Designing a nanobody against a bacterial DUF2171 domain-containing protein

This site on a bacterial DUF2171 domain-containing protein mixes charged and small polar side chains with a few nonpolar ones, across loops, strands and helices. A binder has to compensate for the water it displaces from polar groups while fitting an uneven surface.

Target sequence: MPDTSQIKEHMDVISSDKKTVGKVDHLEGADKIKLTKQSSPDGDHHHFIPVAWIDHVDQHVHLTKSGADITAHWEHEGRK

Starting nanobody sequence: EVQLVESGGGLVQAGGSLRLSCVASGIALDDWWHAWYRQPPGNERDWVATIVYSTLYYADSVKGRFTVSRDNAKNTLYLQMNSLEPEDTATYYCWDQNNKIWGQGTLVTVSS

The predicted pose of the binder on its target:
Amino acid sequence: MPDTSQIKEHMDVISSDKKTVGKVDHLEGADKIKLTKQSSPDGDHHHFIPVAWIDHVDQHVHLTKSGADITAHWEHEGRK
Amino acid sequence: EVQLVESGGGLVQAGGSLRLSCVASGIALDDWWHAWYRQPPGNERDWVATIVYSTLYYADSVKGRFTVSRDNAKNTLYLQMNSLEPEDTATYYCWDQNNKIWGQGTLVTVSS
């Protein structure tokens, strides 16, 4: 189980293939990391990373998913 | 040394077209997040277009007129600008998300 207690706002989120995905805005509920708006390709929406995708946390949040997998599957705020 | 160098700017009449290039050196452009921004004279830098893998994003003000593309074999990001308007006058910058670097800019002036 990934430990989310070390996750702080403004930490970088890094894919398994070392892409800079974005920065943490805050934890959303128990199961998601909300990324900053500036971490969206259009600069206009928040995106969310499931906590289940976390590999480990150090100075950065490292994910088990590649950049391709993340951008194909991540949830964005603007959908209704 | 990692650098992005823009070129292709210049003076063009309204309705005209320009193609901007952004050549990377010291890094290989990959399929990750690359973008164009522009800074009109006396204003803030505004987002223009982004390419991530094969997905393209555009600001509403340029949609249908501008096309972003990338040729990784040439280590170059492109912005094709058509139907130019005076409001498109700005210095255009390229951006690499992974290395968090900007290019030096290339000036585009659109006269009426």
């Amino acid at each position: 189980m990934p430990d989310t207690s070390q996750i702080k706002e403004h930490m970088d989120v890094i894919s398994s293939d070392k892409k800079t995905v974005g920065k943490v805005d805050h934890l959303e509920g128990a199961d998601k990391i909300k990324l900053t708006k500036q971490s969206s390709p259009d600069g206009d929406h928040h995106h969310f990373i499931p906590v289940a995708w976390i590999d480990h946390v150090d100075q950065h949040v490292h994910l088990t998913k590649s950049g391709a997998d993340i951008t194909a599957h991540w949830e964005h705020e603007g959908r209704k | 040394e990692v650098q992005l160098v823009e070129s292709g700017g210049g003076l063009v009449q309204a309705g005209g077209s320009l193609r901007l290039s952004c050549v990377a050196s010291g890094i290989a452009l990959d399929d990750w997040w690359h973008a164009w921004y522009r800074q009109p004279p006396g204003n803030e830098r505004d987002w223009v277009a982004t390419i991530v893998y094969s997905t393209l994003y555009y600001a509403d003000s340029v949609k249908g007129r501008f096309t972003v593309s990338r040729d990784n074999a040439k280590n170059t990001l492109y912005l094709q600008m058509n139907s130019l308007e005076p409001e498109d006058t700005a210095t255009y910058y390229c951006w690499d998300q992974n290395n968090k670097i900007w290019g030096q800019g290339t000036l585009v002036t659109v006269s009426s």

All structures and outcomes here are a model's predictions, plausible but not checked by experiment. Numbering is sequential along each chain, not by an antibody scheme. Changes are always to the binder, and the residues it touches are the target's.

1. Problem: W32 in CDR1 lies against target K19, T20, V21, G67 and T71 and hydrogen-bonds to the T20 backbone. T50 in CDR2 touches target P41 and hydrogen-bonds to its backbone. What does W32->Y/T50->F do? Solution: Predicted binding is weaker, and the starting design stays. The model cannot place the binder reliably, so neither change can be singled out.

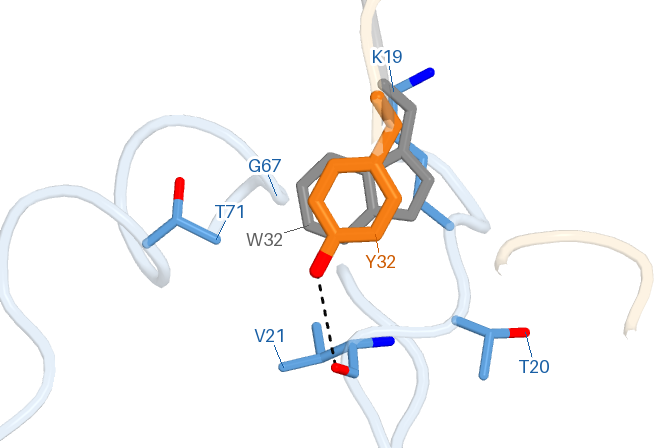
W32->Y is shown with the old side chain gray, the new one orange, and target K19, T20, V21, G67 and T71 blue. Here and below, any dashes link polar atoms that lie close in one sampled model; the discussion ignores those that don't recur across predictions.

2. Problem: In CDR3, Q97 grazes target T20, V21 and G22, while N98 touches K19 and hydrogen-bonds to T20. How does Q97->H/N98->Q fare? Solution: The modelled interface improves greatly, and both changes are carried forward. H97 hydrogen-bonds to the target V21 backbone. Q98 still bonds to T20, now rests against it too, and reaches the K18 backbone. Binder W33 gains target W74, while binder Y53 loses its bond to the A68 backbone. The added backbone bonds probably help, though the credit cannot be divided.

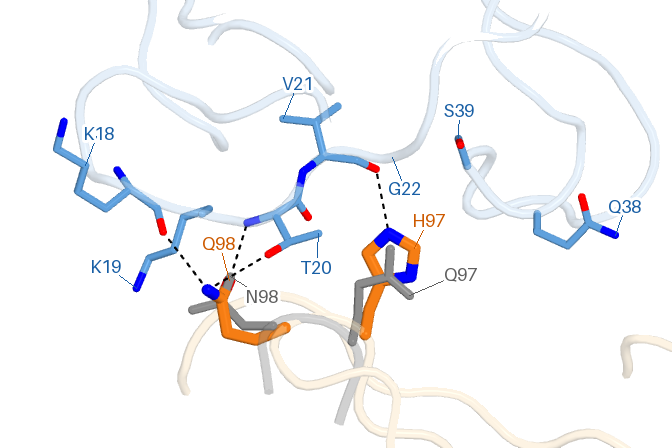
Q97->H/N98->Q is shown beside target K18, K19, T20 and V21.

3. Problem: Y57 in CDR2 rests against target P41. What follows from Y57->L? Solution: The modelled interface deteriorates, so Y57 stays. Leucine still touches P41, and the contacts alone do not explain the loss. An aromatic face may suit the proline ring better.

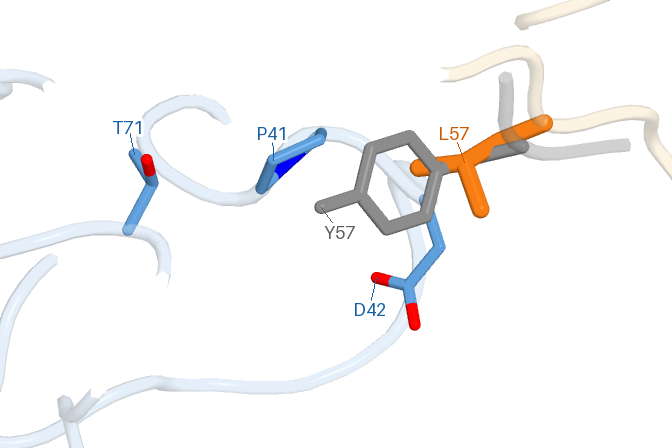
Y57->L is shown near target P41, D42 and T71.

4. Problem: W32 spans target K19, T20, V21, G67 and T71. What happens with W32->Y alone? Solution: Predicted binding weakens, and W32 is retained. Tyrosine keeps K19, T20 and the backbone bond but loses V21, G67 and T71, although binder V52 picks up T71. The smaller ring seems unable to bridge the target's loop and helix.

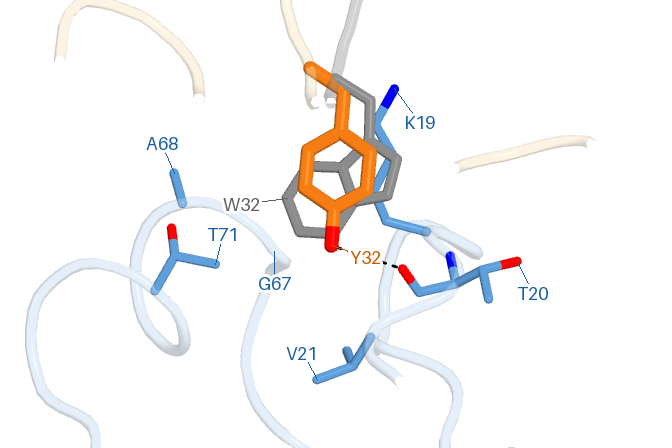
W32->Y is shown among target K19, T20, V21, G67 and T71.

5. Problem: T50 and Y57 both contact target P41, with T50 also bonding to its backbone. What is the effect of T50->D/Y57->R? Solution: Predicted binding is much weaker, and the pair is dropped. No dependable bound arrangement emerges. Burying charges around a nonpolar proline ring may be costly, but either change could be responsible.

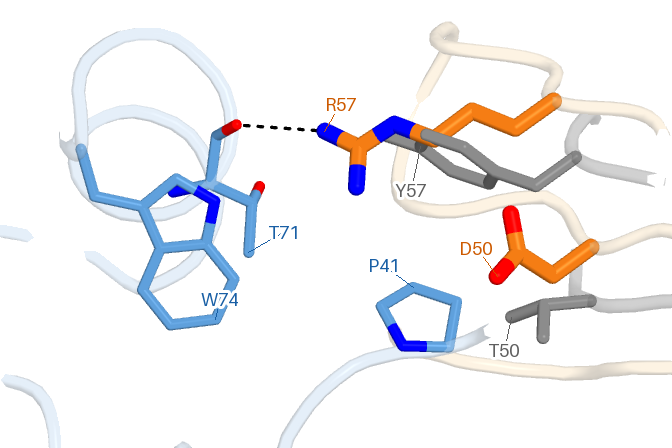
T50->D/Y57->R is shown with target P41, T71 and W74.

6. Problem: In CDR1, D31 forms a salt bridge with target K19, and W33 covers S39, S40, P41 and W74. How does D31->P/W33->Y compare? Solution: The modelled interface deteriorates sharply, and neither change is kept. P31 only brushes K19. Y33 bonds to the S40 backbone but loses S39 and W74, and binder W47 loses P41. The missing charge, smaller ring and stiffer loop could each contribute.

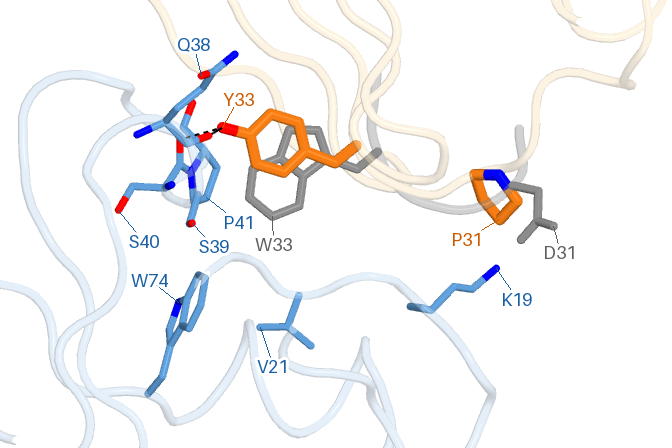
D31->P/W33->Y is shown with target K19, S39, S40, P41 and W74.

7. Problem: Q98 engages target K18, K19 and T20. K100, also in CDR3, forms a salt bridge with target D12 but sits near the positive K23. What does Q98->D/K100->Y do? Solution: Predicted binding is weaker than for the best design so far, which stands. Y100 lies against T20 and K23, without the salt bridge. D98 still bonds to T20 but loses its packing and the K18 bond, so its shorter reach may be part of the cost.

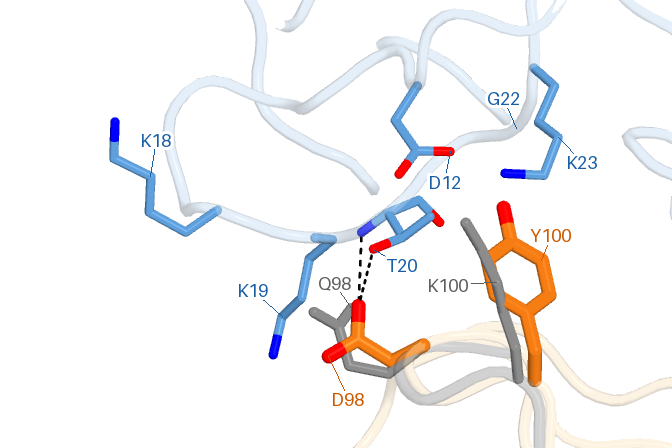
Q98->D/K100->Y is shown near target D12, K18, K19, T20 and K23.

8. Problem: W32 sets its broad ring between target K19, T20 and V21 and the helix bearing G67 and T71. What comes of W32->L? Solution: Predicted binding weakens greatly, so tryptophan stays. The binder's placement becomes uncertain, suggesting that hydrophobicity alone cannot replace a large, flat ring.

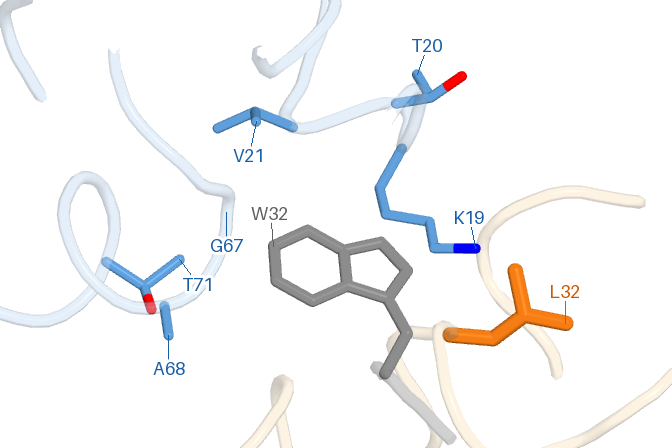
W32->L is shown among target K19, T20, V21, G67 and T71.

9. Problem: D31 pairs with target K19, and T50 touches and bonds to P41. How does D31->Y/T50->L fare? Solution: The modelled interface deteriorates severely, and both changes are discarded. There is no trustworthy complex to inspect. Each change removes a polar group that had a partner, so either might matter.

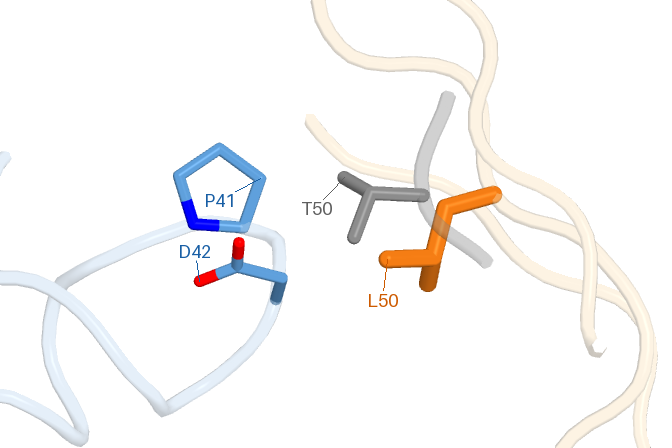
T50->L is shown beside target P41 and D42.

10. Problem: T50 offers target P41 both packing and a hydrogen bond. What happens with T50->I alone? Solution: Predicted binding is far weaker, and T50 remains. Isoleucine touches P41 without bonding to it. Binder W32 loses its hold on T20, binder W33 loses W74, and binder D31 comes near the negative target D17. A bulkier side chain with no hydroxyl apparently disturbs the wider fit.

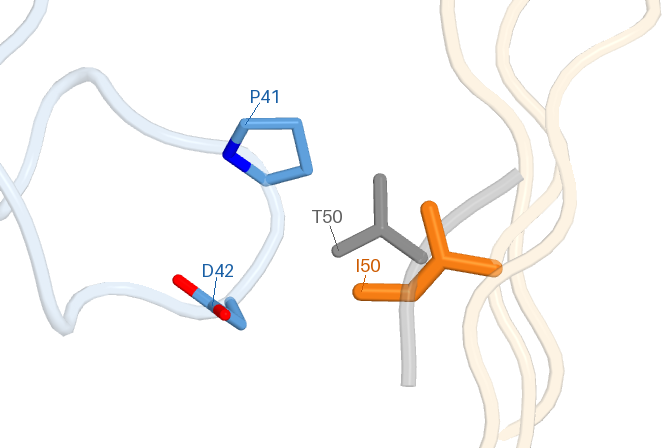
T50->I is shown beside target P41 and D42.

11. Problem: W32 bonds to the target T20 backbone and also touches K19, V21, G67 and T71. What does W32->Q do? Solution: The modelled interface deteriorates greatly, and the change is rejected. The model finds no convincing placement. Glutamine can hydrogen-bond, but probably lacks the surface this position needs.

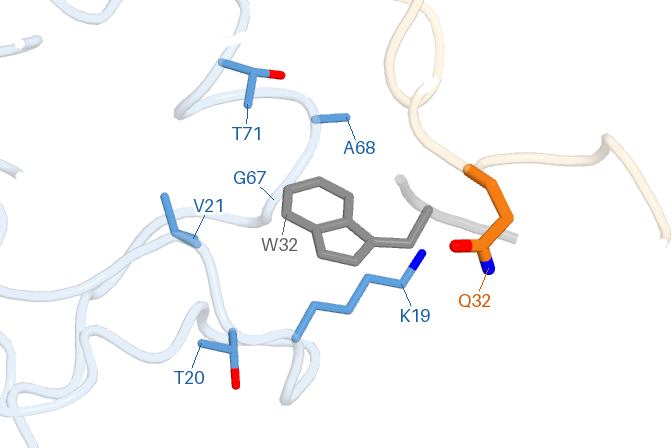
W32->Q is shown among target K19, T20, V21, G67 and T71.

12. Problem: H97 bonds to the target V21 backbone, and K100 pairs with D12 near K23. How does H97->Q/K100->Y compare? Solution: Predicted binding is about the same, and the best design so far stands. Q97 keeps the V21 bond. Y100 hydrogen-bonds to D12 and the G22 backbone and lies against D12, T20 and K23, while binder W47 loses P41. Both changes may be neutral, or their effects may cancel.

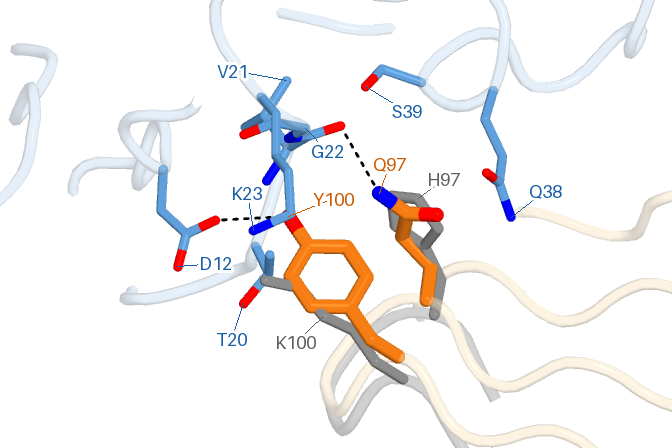
H97->Q/K100->Y is shown with target D12, T20, V21, G22 and K23.

13. Problem: Y53 in CDR2 touches target A68, and H97 bonds to the V21 backbone. What follows from Y53->L/H97->Q? Solution: Predicted binding weakens sharply, and the pair is set aside. Both contacts survive, though binder Q98 no longer sits snugly against T20. That small difference hardly explains so large a loss.

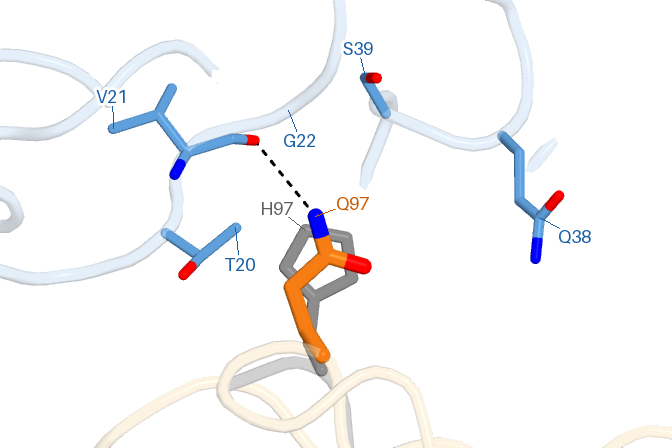
H97->Q is shown near target T20, V21, G22 and S39.

14. Problem: T50 sits against target P41 and bonds to its backbone. What is the effect of T50->V? Solution: The modelled interface deteriorates severely, so threonine stays. No reliable binding geometry is found. Valine has nearly the same shape with a methyl replacing the hydroxyl, which points to the hydrogen bond as the important feature.

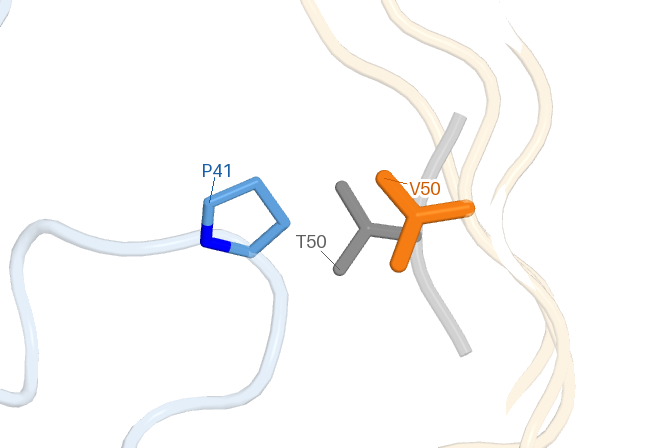
T50->V is shown beside target P41.

15. Problem: In CDR2, V52 only skims target P41 and T71, while Y53 touches A68. How does V52->I/Y53->L fare? Solution: Predicted binding is stronger, and both changes join the best design so far. I52 settles against P41 and L53 keeps A68, although binder W32 loses V21. Isoleucine's extra carbon may fill a gap, but its contribution is not isolated.

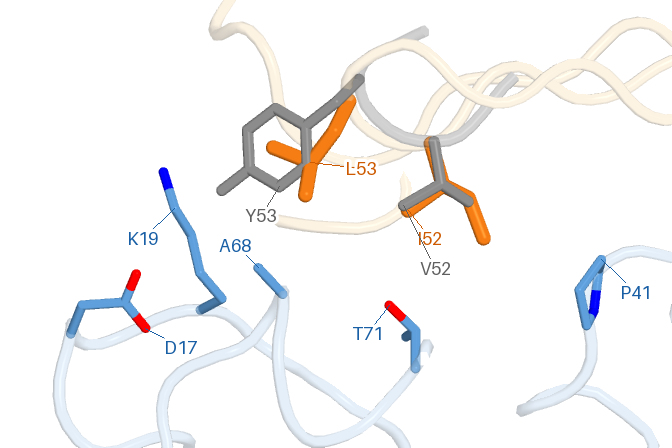
V52->I/Y53->L is shown with target P41, A68 and T71.

16. Problem: L29 in CDR1 has no consistent target contact, and L53 touches target A68. What does L29->F/L53->Y do? Solution: The modelled interface deteriorates, and both leucines stay. Y53 still touches A68, binder D30 gains a salt bridge with K19, and binder W32 regains V21. These added contacts leave the decline unexplained.

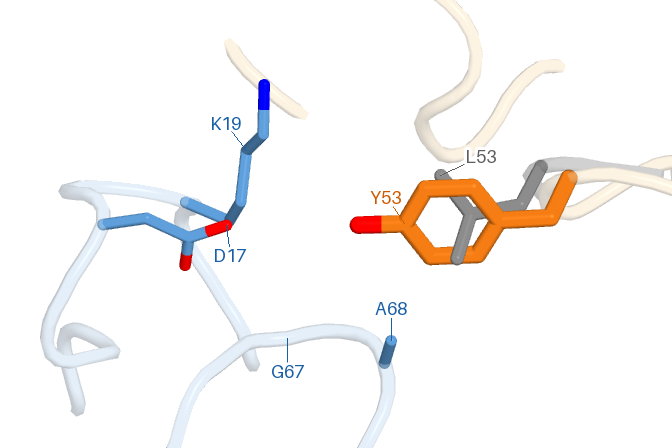
L53->Y is shown near target K19, G67 and A68.

17. Problem: K100 forms a salt bridge with target D12 while lying close to K23. What comes of K100->W? Solution: The modelled interface improves, and W100 is carried forward. Its ring covers target T20, G22, K23 and Q38. Binder Y37 now hydrogen-bonds to target Q38, binder W95 rests against that residue, and binder H97 reaches S39. Broader packing and relief of charge repulsion probably outweigh the lost salt bridge.

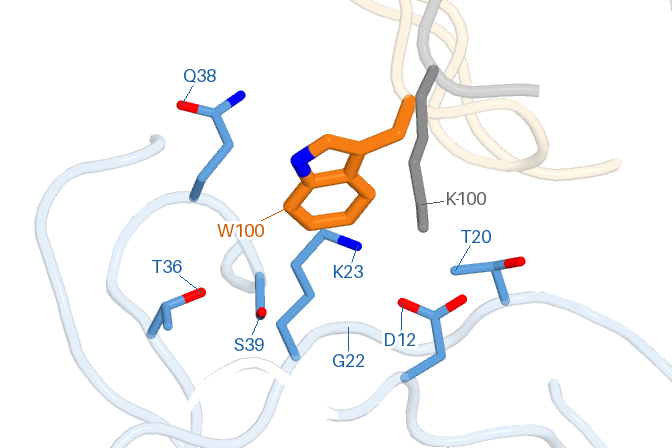
K100->W is shown with target D12, T20, G22, K23 and Q38.

18. Problem: L53 touches target A68, while H97 bonds to the V21 backbone and contacts S39. How does L53->Y/H97->Q compare? Solution: Predicted binding is much weaker, and neither change is kept. The A68 contact and V21 bond persist, and binder D30 pairs with K19, but Q97 lacks the S39 contact. Losing the histidine ring may matter, though position 53 could share the blame.

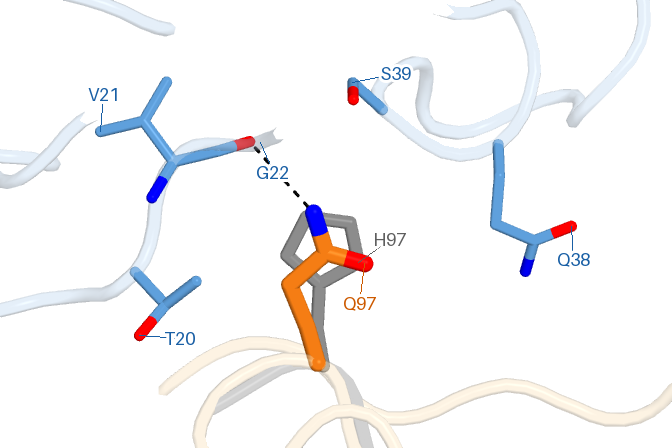
H97->Q is shown near target V21, Q38 and S39.

The best design overall carries V52->I/Y53->L/Q97->H/N98->Q/K100->W. Its interface is modelled with confidence, and its predicted binding is much stronger than that of the starting design.

Final sequence: EVQLVESGGGLVQAGGSLRLSCVASGIALDDWWHAWYRQPPGNERDWVATIILSTLYYADSVKGRFTVSRDNAKNTLYLQMNSLEPEDTATYYCWDHQNWIWGQGTLVTVSS

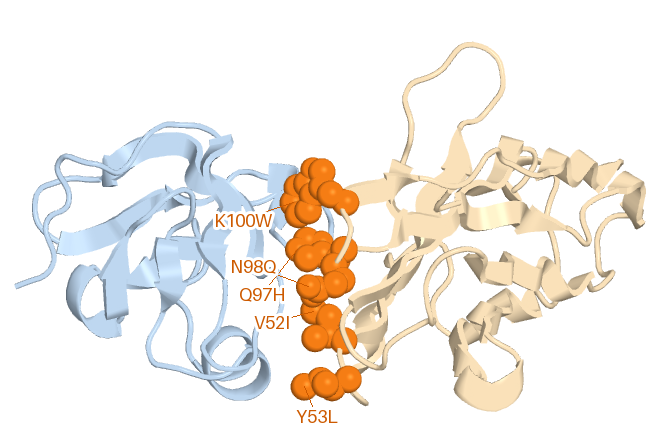
The final complex is shown with the target pale blue, the binder pale orange, and side chains that differ from the start as orange spheres.

The predictions favor a binder that combines broad rings with hydrogen bonds to the target's backbone. Single changes give the firmest evidence: tryptophan at binder position 32 to span the target's K19 loop and G67 helix, threonine at 50 to bond to the P41 backbone, tyrosine over leucine at 57 against that proline, and tryptophan over lysine at 100 beside K23 and Q38.

Paired changes, with less certainty about each member, favor H97 and Q98 along the target backbone from K18 to V21, and nonpolar I52 and L53 against P41 and A68. They also support keeping the binder's acidic D31 near K19 and its large W33 near W74. The predictions argue against shrinking W32, removing the T50 hydroxyl or surrounding target P41 with charges, and an extra salt bridge is no guarantee of a better modelled interface.